# Ranking antibody variants against an anti-sigma factor antagonist

Target, anti-sigma factor antagonist: MIHSTPHSHDITVVRPGVERLTAINAKTFKEEVGALVEAGAGRLVIDFKETTFLDSSGLGALTGVLKKIGHRGDLVVCGLSAEVEQLFRICRMDRVFTVYRDEASAIQALSEKA

Starting antibody Fv (heavy chain H: and light chain L:, each numbered sequentially): VH: QVQLQESGPGLVKPSETLSLTCTVSGFSIRDYQAHWVRQAPGKGLEWLGVINGSDDPDYNTPFTSRLTISVDTSKNQFSLKLSSVTAADTAVYYCARQFNTYFDHWGQGTLVTVSS VL: EIVLTQSPDFQSVTPKEKVTITCRASQSTDAFVHWYQQKPDQSPKLLIKHDSQRVSGIPSRFSGSGSGTDFTLTINSLEAEDAATYYCQQMDFLTVTFGQGTKLEIK

Here is the predicted structure of the unmutated complex.
């Protein structure tokens, strides 16, 4: 389901692999990203460039991944569509996640924190 | 280098408005949430409020009637106005950058004294 | 609203001793606890994020642990430079909360 791409500075970019992250696929997303964390991924960028809808299950999966990696590393998000960005603001997810405009910006920012 | 710097008058008269600016460099305020935190002399840290790059603030409940936080993304600045001040508002005022749920960078702080 | 209560408020300590500072949340929210060090006349400095993760450049004598409502910061072999005030912090979706602080002084 997910697509992951390793980068320098222990950064891994993850794309959900679906246009809509909902109750149908949120559990699978959380499990697959969780497996990357268990395998030692320390710095995750979740890129929503191709994922333009989330429901409450999708948001719950995302916070679950943040909790799983939080003791081992960092997780940020990027590439939010206008609709997903507004959902983040309404649900206060922007208070929990650091959000970058795109993949390149996220990679640059994480590389500078190292 | 990520830096935050508070500026503004160090002395404010009672009943007037305390006004401070945080100027940031090494990052764009558009991309991060930024906070005001204060510390009265000899006391602990007190959270005042937060703002994002879309000029969308939230305030700690005791301050909702007196506090305004705003952002100017073109100048990479955010500001605080606290109205109707008393001696209880005497404190060191910090601005801080949020990363996830913690503060990774703080300004040096500026002391504001409320006195006649 | 979450209240963070630290213990002790103050402790006078001898170099090389182990120091434990506790932070108790009034209720569990699954939020992370973060720890800051503030030396006199300085701004706070992040030590530990996400309950237990030491920030880069922080000496290995500092460690964090805990879950639920009970969290600890431990200094395993205190050095004179560790004399400071320590704060725990949580952030939920609505508010930021700091503990009241724990002041450590060297005997």
């Amino acid at each position: 389901m997910i697509h992951s791409t390793p980068h320098s500075h222990d950064i891994t970019v993850v794309r959900p692999g679906v246009e809509r992250l909902t109750a149908i696929n949120a559990k699978t997303f959380k499990e697959e990203v969780g497996a990357l964390v268990e395998a030692g991924a320390g710095r995750l960028v979740i890129d929503f460039k191709e994922t333009t809808f989330l429901d409450s299950s999708g948001l719950g999966a995302l916070t679950g991944v943040l909790k799983k990696i939080g003791h081992r590393g960092d997780l940020v998000v990027c590439g939010l569509s206008a609709e997903v960005e507004q959902l983040f603001r309404i649900c206060r997810m922007d208070r929990v996640f650091t959000v970058y405009r795109d993949e390149a910006s996220a990679i640059q920012a994480l590389s500078e924190k190292a | 280098q990520v830096q935050l710097q508070e500026s503004g008058p160090g002395l404010v008269k009672p009943s007037e408005t305390l006004s401070l600016t945080c100027t940031v460099s090494g990052f764009s305020i558009r991309d991060y949430q930024a906070h005001w935190v204060r510390q009265a002399p000899g006391k602990g840290l007190e959270w005042l409020g937060v703002i994002n790059g879309s000029d969308d603030p939230d305030y700690n409940t005791p301050f909702t009637s007196r506090l305004t936080i705003s952002v100017d993304t073109s100048k990479n600045q955010f500001s605080l106005k606290l109205s109707s001040v008393t001696a209880a508002d005497t404190a060191v005022y910090y601005c801080a950058r949020q990363f996830n749920t913690y503060f990774d960078h703080w300004g040096q702080g500026t002391l504001v004294t409320v006195s006649s | 609203e979450i209240v963070l209560t630290q213990s002790p408020d103050f402790q006078s300590v001898t170099p090389k001793e182990k120091v434990t500072i506790t932070c108790r949340a009034s209720q569990s929210t699954d939020a992370f606890v973060h720890w800051y060090q503030q030396k006199p006349d300085q701004s706070p400095k992040l030590l530990i994020k996400h309950d237990s993760q030491r920030v880069s450049g922080i000496p290995s004598r500092f460690s964090g642990s805990g879950s639920g409502t009970d969290f600890t910061l431990t200094i395993n072999s205190l050095e004179a430079e560790d004399a400071a005030t320590y704060y725990c912090q949580q952030m939920d979706f609505l508010t930021v909360t700091f503990g009241q602080g724990t002041k450590l002084e060297i005997k």

All structures and effects described here are computed predictions, and real binding may differ.

## 1. L:Gln53

Problem: How does mutating L: glutamine 53 to leucine, in CDR-L2, affect the starting design?

Solution: The predicted gain is large. Glutamine hydrogen-bonds to the backbone of target Arg72, whereas leucine lies against target His71, Arg72 and Gly73. Nonpolar packing seems to suit this stretch better, even though L:Asp51 loses contact with target His71. This variant becomes the incumbent, the best design so far and the base for further mutations.

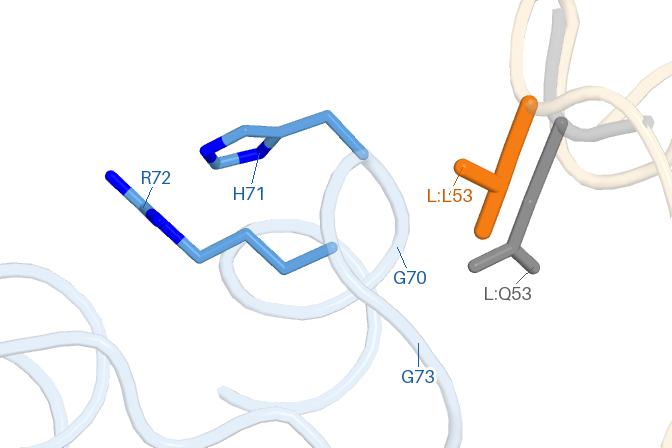
L: glutamine 53 (gray) to leucine (orange), beside target Gly70 through Gly73 (blue). Each close-up shows one of several predicted models, with close polar atoms joined by dashes; only those that persist from model to model count as bonds in the text.

## 2. H:Asp31 and L:Phe93

Problem: What follows from H: aspartate 31 to glutamate with L: phenylalanine 93 to valine?

Solution: The variant ranks lower, so the incumbent stays. Either acid at H:31 only grazes the target. L:Phe93 covers target Arg92, Met93 and Val96, but valine reaches only Arg92. Lost hydrophobic contact is a likely cause, though neither mutation is tested alone.

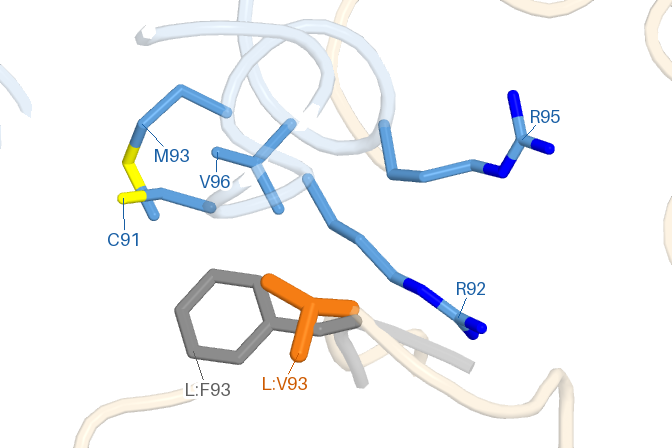
L: phenylalanine 93 to valine, near target Arg92, Met93 and Val96.

## 3. L:Phe32 and L:Asp51

Problem: How does L: phenylalanine 32 to alanine fare alongside L: aspartate 51 to leucine?

Solution: Predicted binding is much weaker, and the pair is dropped. Alanine loses the ring's packing against target Leu66, Lys67 and Gly70, while L:Asp51 has little contact to give up. H:Asn100 also loses hydrogen bonds to target Leu75 and Thr98, suggesting that the disturbance spreads to the heavy chain.

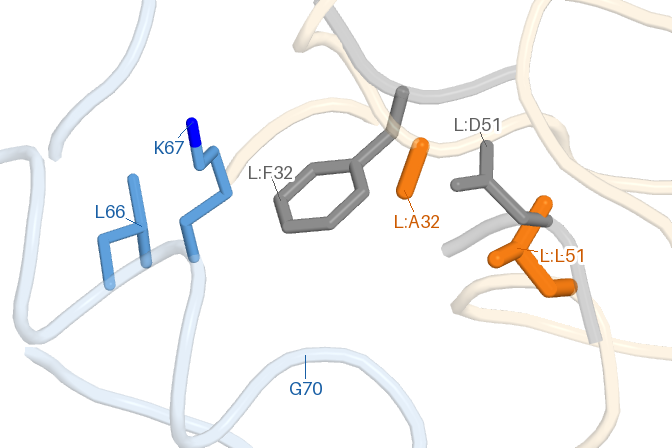
L: phenylalanine 32 to alanine and L: aspartate 51 to leucine, with target Leu66, Lys67 and Gly70.

## 4. H:Asp104 and L:Phe93

Problem: What is the effect of H: aspartate 104 to glycine plus L: phenylalanine 93 to leucine?

Solution: The combination is computed to be unfavorable and is set aside. Glycine removes a salt bridge to target Lys113, and leucine keeps target Arg92 but misses Met93 and Val96. Either loss could be responsible. H:Arg97 no longer sits near the like charge of target Lys113, which apparently does not compensate.

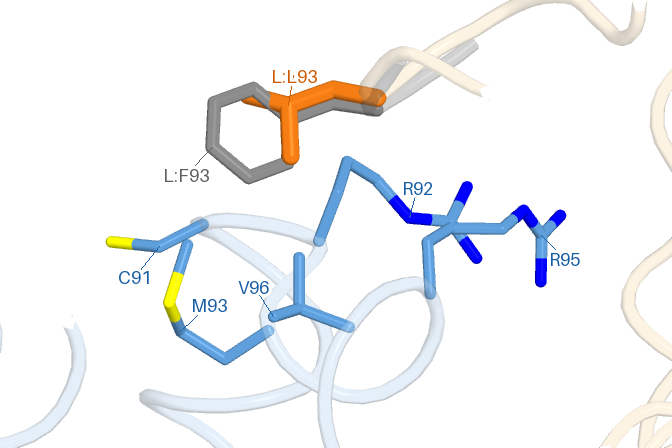
L: phenylalanine 93 to leucine, near target Arg92, Met93 and Val96.

## 5. H:Asp104 and L:Leu94

Problem: What if H: aspartate 104 to glycine comes with L: leucine 94 to arginine?

Solution: This is a predicted loss, and the incumbent stands. The bridge to target Lys113 disappears, as does the leucine's contact with target Arg92, which may repel the incoming arginine. H:Asp56 gains a salt bridge to that same Arg92, seemingly too little to offset the losses.

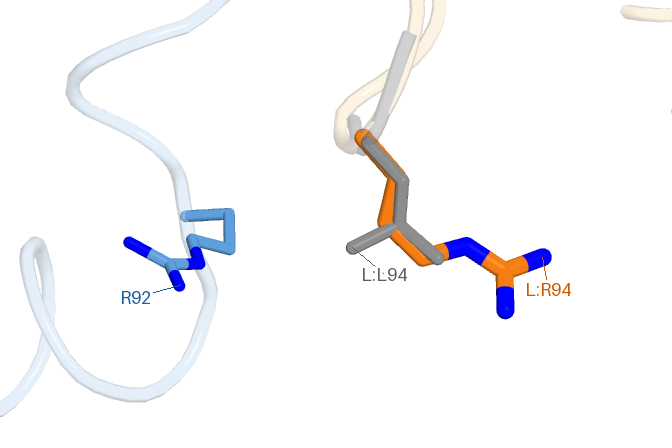
L: leucine 94 to arginine, beside target Arg92.

## 6. H:Ser54

Problem: Where does H: serine 54 to tyrosine, in CDR-H2, rank?

Solution: It ranks higher and becomes the incumbent. Serine makes no lasting contact, but tyrosine hydrogen-bonds to target Glu85. The longer side chain probably helps by carrying a hydroxyl within reach of the carboxylate.

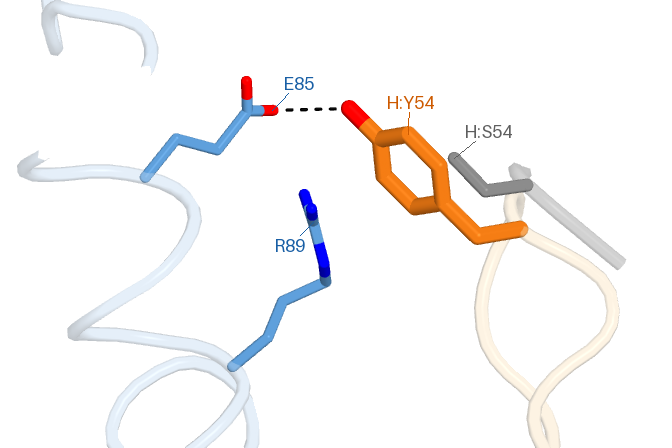
H: serine 54 to tyrosine, with target Glu85 and Arg89.

## 7. H:Gln33 and L:Asp30

Problem: What comes of H: glutamine 33 to asparagine together with L: aspartate 30 to tryptophan?

Solution: The pair is predicted to be beneficial, and both are carried forward. Asparagine keeps the hydrogen bond to the backbone of target Asp94 but lets go of Arg95. At L:30, a backbone hydrogen bond to target Lys67 gives way to packing against target Thr63, Leu66 and Val96. Covering this largely nonpolar patch plausibly drives the gain, although the mutations are not separated.

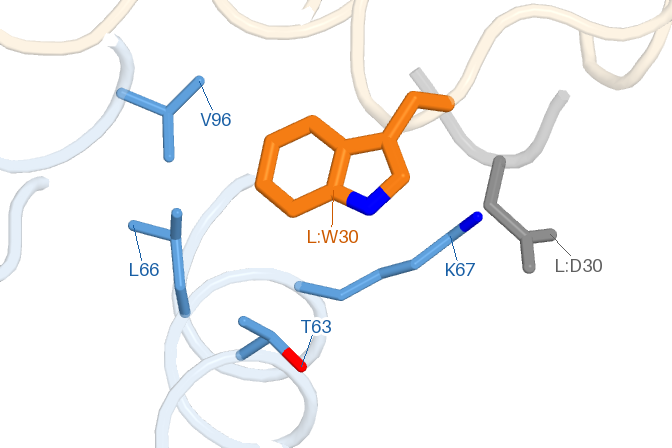
L: aspartate 30 to tryptophan, with target Thr63, Leu66, Lys67 and Val96.

## 8. L:Ala31 and L:Ser52

Problem: How do L: alanine 31 to tyrosine and L: serine 52 to glutamine affect the ranking?

Solution: It hardly moves, so neither is kept. Tyrosine settles against target Thr63, Lys67 and Val96, but L:Trp30 loses its own packing, as though the rings compete for one patch. Either residue at L:52 merely brushes target His71.

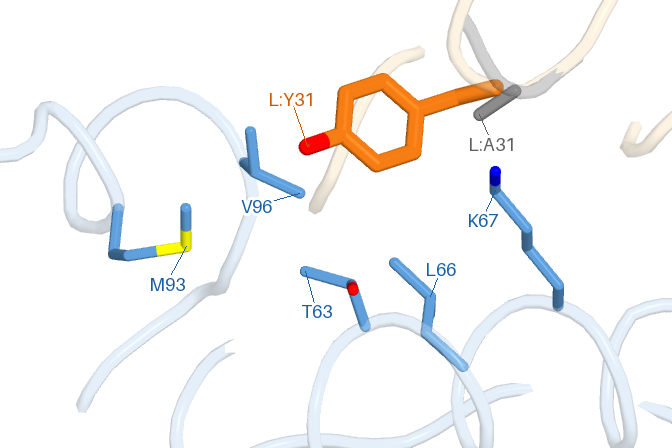
L: alanine 31 to tyrosine, near target Thr63, Lys67 and Val96.

## 9. H:Tyr32

Problem: What does H: tyrosine 32 to arginine do in CDR-H1?

Solution: It is predicted to be neutral, and tyrosine stays. Arginine still rests on target Thr98 but gives up packing and a hydrogen bond with target Tyr100, which suggests that those contacts contribute little.

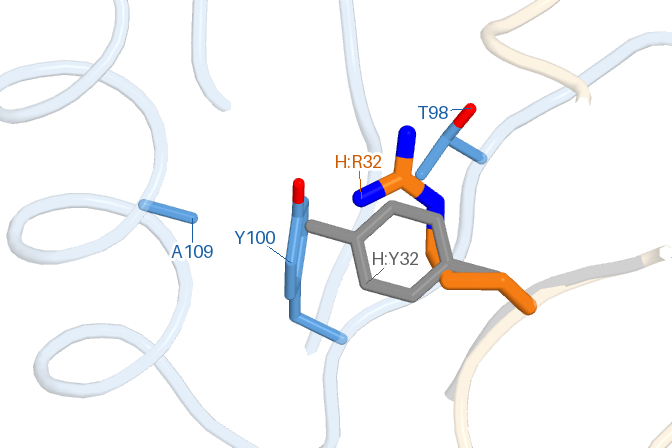
H: tyrosine 32 to arginine, with target Thr98, Tyr100 and Ala109.

## 10. H:Asn100 and L:Phe32

Problem: What happens with H: asparagine 100 to phenylalanine and L: phenylalanine 32 to methionine?

Solution: The variant ranks far lower and is discarded. In the incumbent, H:Asn100 hydrogen-bonds to the backbone of target Leu75 and Thr98, and L:Phe32 lies against target Leu66, Lys67 and Gly70. A phenyl ring cannot supply the amide's bonds, and methionine lacks a flat face. Either could matter, but the variant cannot be placed reliably, so its contacts are unknown.

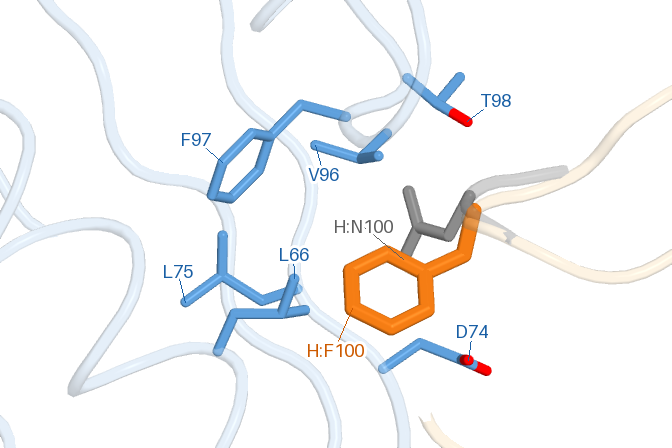
H: asparagine 100 to phenylalanine, overlaid on the incumbent's pose near target Leu75 and Thr98.

## 11. H:Tyr102

Problem: How does H: tyrosine 102 to glutamate, in CDR-H3, compare with the incumbent?

Solution: Predicted binding is about the same, and the mutation is not adopted. A hydrogen bond to target Asp74 is replaced by two neighboring negative charges, and L:Leu53 slips off target Arg72. The contacts do not explain why this is tolerated.

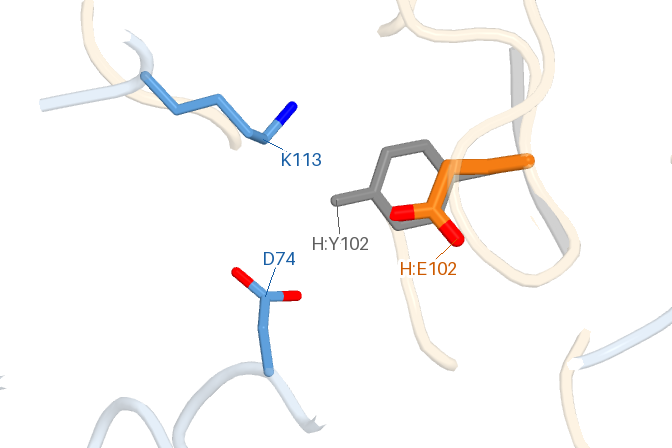
H: tyrosine 102 to glutamate, with target Asp74 and Lys113.

## 12. H:Phe99 and L:Trp30

Problem: What results from H: phenylalanine 99 to valine plus L: tryptophan 30 to tyrosine?

Solution: The pair is predicted to be strongly deleterious, so the incumbent remains. H:Phe99 spans target Asp74, Val76, Thr98, Leu110 and Lys113, while L:Trp30 covers target Thr63, Leu66 and Val96. Valine may be too small to replace the ring, but with two mutations and no dependable model of the complex, the cause is uncertain.

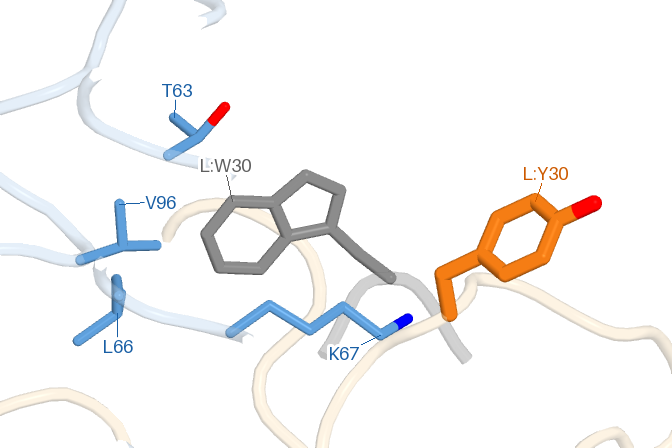
L: tryptophan 30 to tyrosine, overlaid on the incumbent's pose near target Thr63, Leu66 and Val96.

## 13. H:Asp55 and H:Gln98

Problem: How does H: aspartate 55 to glycine fare with H: glutamine 98 to serine?

Solution: The variant is computed to be favorable and takes over as incumbent. The mutated sites do not explain this: H:55 has no stable contact either way, and serine loses a hydrogen bond to the backbone of target Arg95. The smaller residues may instead let the loops settle. H:Asn33 and H:Asn52 gain hydrogen bonds to target Arg95 and Asp94, respectively, and H:Tyr54 now leans on target Glu85.

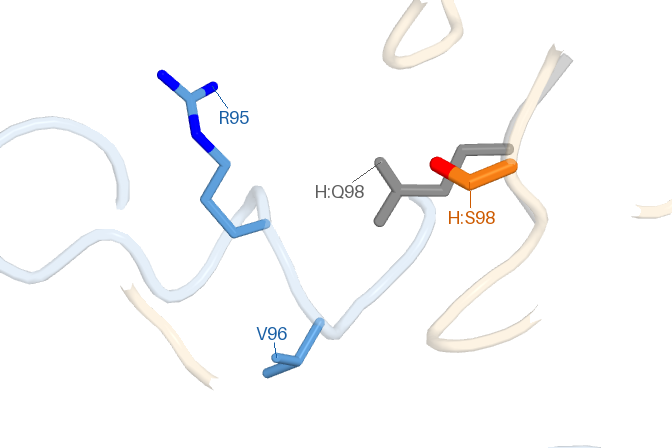
H: glutamine 98 to serine, beside target Arg95 and Val96.

## 14. H:Tyr54 and L:Phe93

Problem: What is expected from H: tyrosine 54 to phenylalanine with L: phenylalanine 93 to tyrosine?

Solution: The variant ranks about level with the incumbent, which is retained. H:Phe54 loses the hydrogen bond but still contacts target Glu85 and Arg89, so the ring may now suffice. L:Tyr93 preserves the packing against target Arg92, Met93 and Val96.

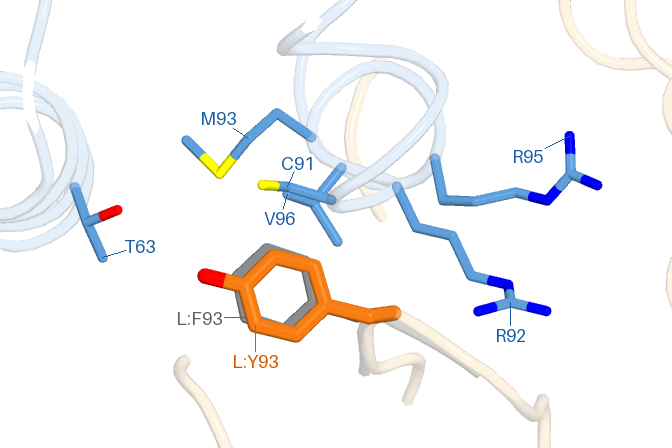
L: phenylalanine 93 to tyrosine, near target Arg92, Met93 and Val96.

## 15. H:Asp56 and H:Asp58

Problem: What do H: aspartate 56 to glutamate and H: aspartate 58 to serine do together?

Solution: They are computed to be neutral and are left out. Glutamate maintains the salt bridge to target Arg89. Serine exchanges bridges to target Arg92 and Arg95 for a hydrogen bond to Arg95. Those bridges may be worth little, as is common when water competes for the charges.

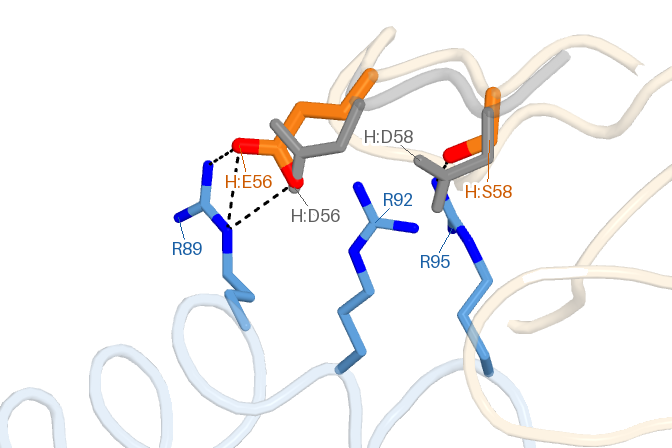
H: aspartate 56 to glutamate and H: aspartate 58 to serine, with target Arg89, Arg92 and Arg95.

## 16. H:Ser98

Problem: Where does H: serine 98 to leucine rank?

Solution: There is no clear predicted gain or loss, so serine stays. Serine only skims target Thr98, and leucine is similarly peripheral to target Arg95 and Thr98. The extra bulk appears to find no useful surface.

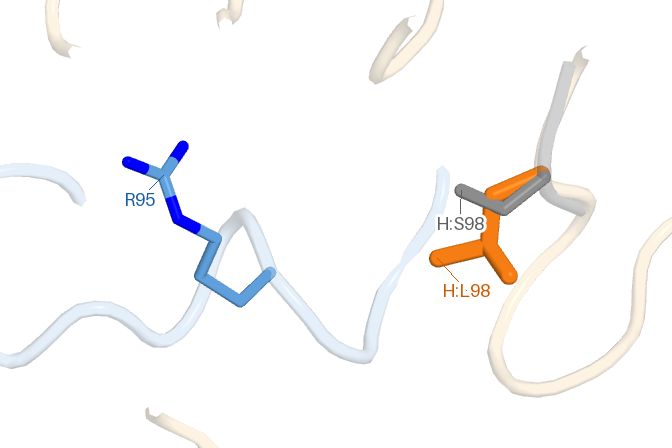
H: serine 98 to leucine, beside target Arg95.

## 17. H:Tyr32 and L:Trp30

Problem: What follows from H: tyrosine 32 to lysine with L: tryptophan 30 to phenylalanine?

Solution: Predicted binding is essentially unchanged, and the incumbent holds. Lysine keeps contact with target Thr98 and a hydrogen bond to target Tyr100. Phenylalanine covers target Thr63, Leu66, Lys67 and Val96 as tryptophan does, suggesting that a smaller ring can serve.

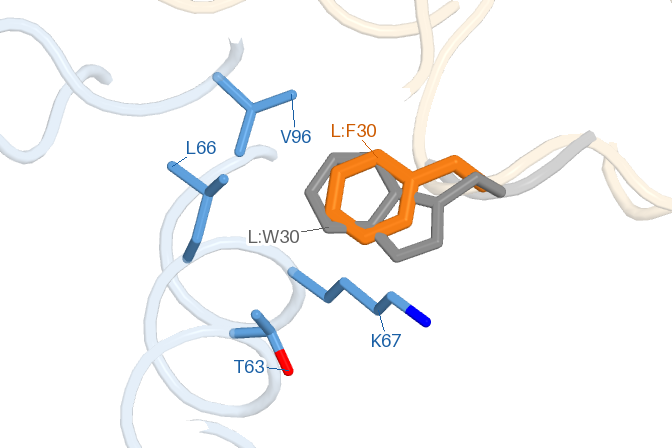
L: tryptophan 30 to phenylalanine, with target Thr63, Leu66, Lys67 and Val96.

## What the predictions favor

The best design overall is variant 13, which also carries the mutations of variants 1, 6 and 7 and ranks far higher than the start.

Final sequence: VH: QVQLQESGPGLVKPSETLSLTCTVSGFSIRDYNAHWVRQAPGKGLEWLGVINGYGDPDYNTPFTSRLTISVDTSKNQFSLKLSSVTAADTAVYYCARSFNTYFDHWGQGTLVTVSS VL: EIVLTQSPDFQSVTPKEKVTITCRASQSTWAFVHWYQQKPDQSPKLLIKHDSLRVSGIPSRFSGSGSGTDFTLTINSLEAEDAATYYCQQMDFLTVTFGQGTKLEIK

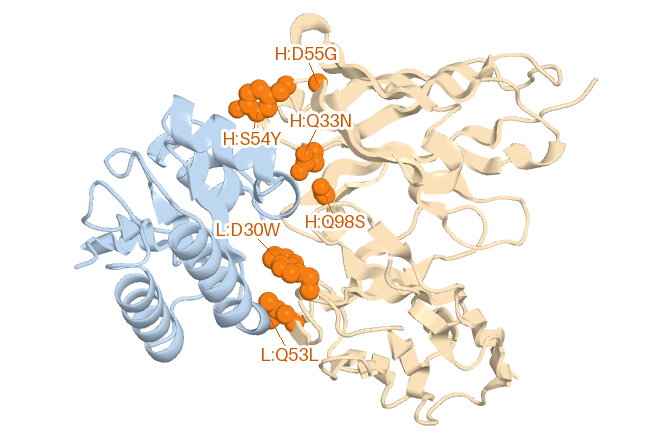
The final complex, with the target pale blue, the binder pale orange and side chains that differ from the start as orange spheres.

On the light chain, the predictions favor broad nonpolar packing. The clearest case is leucine at L:53, against target His71 through Gly73. Paired mutations also point to tryptophan or phenylalanine at L:30 and phenylalanine at L:32, both near target Leu66, and to phenylalanine or tyrosine at L:93, over target Met93 and Val96.

On the heavy chain, they favor an aromatic ring at H:54, beside target Glu85 and Arg89. With less certainty about individual contributions, they support H:Phe99 against target Val76 and Leu110, H:Asn100 bonded to the target backbone, and H:Asp104 paired with target Lys113. H:Gly55 is favored in combination with serine or leucine at H:98, while H:32, H:56, H:58 and H:102 tolerate the substitutions tried.

The predictions argue against trading the rings at L:32, L:93 or H:99 for smaller aliphatic side chains, or removing the polar groups at H:100 and H:104. They show no benefit from crowding another ring onto a patch that is already covered.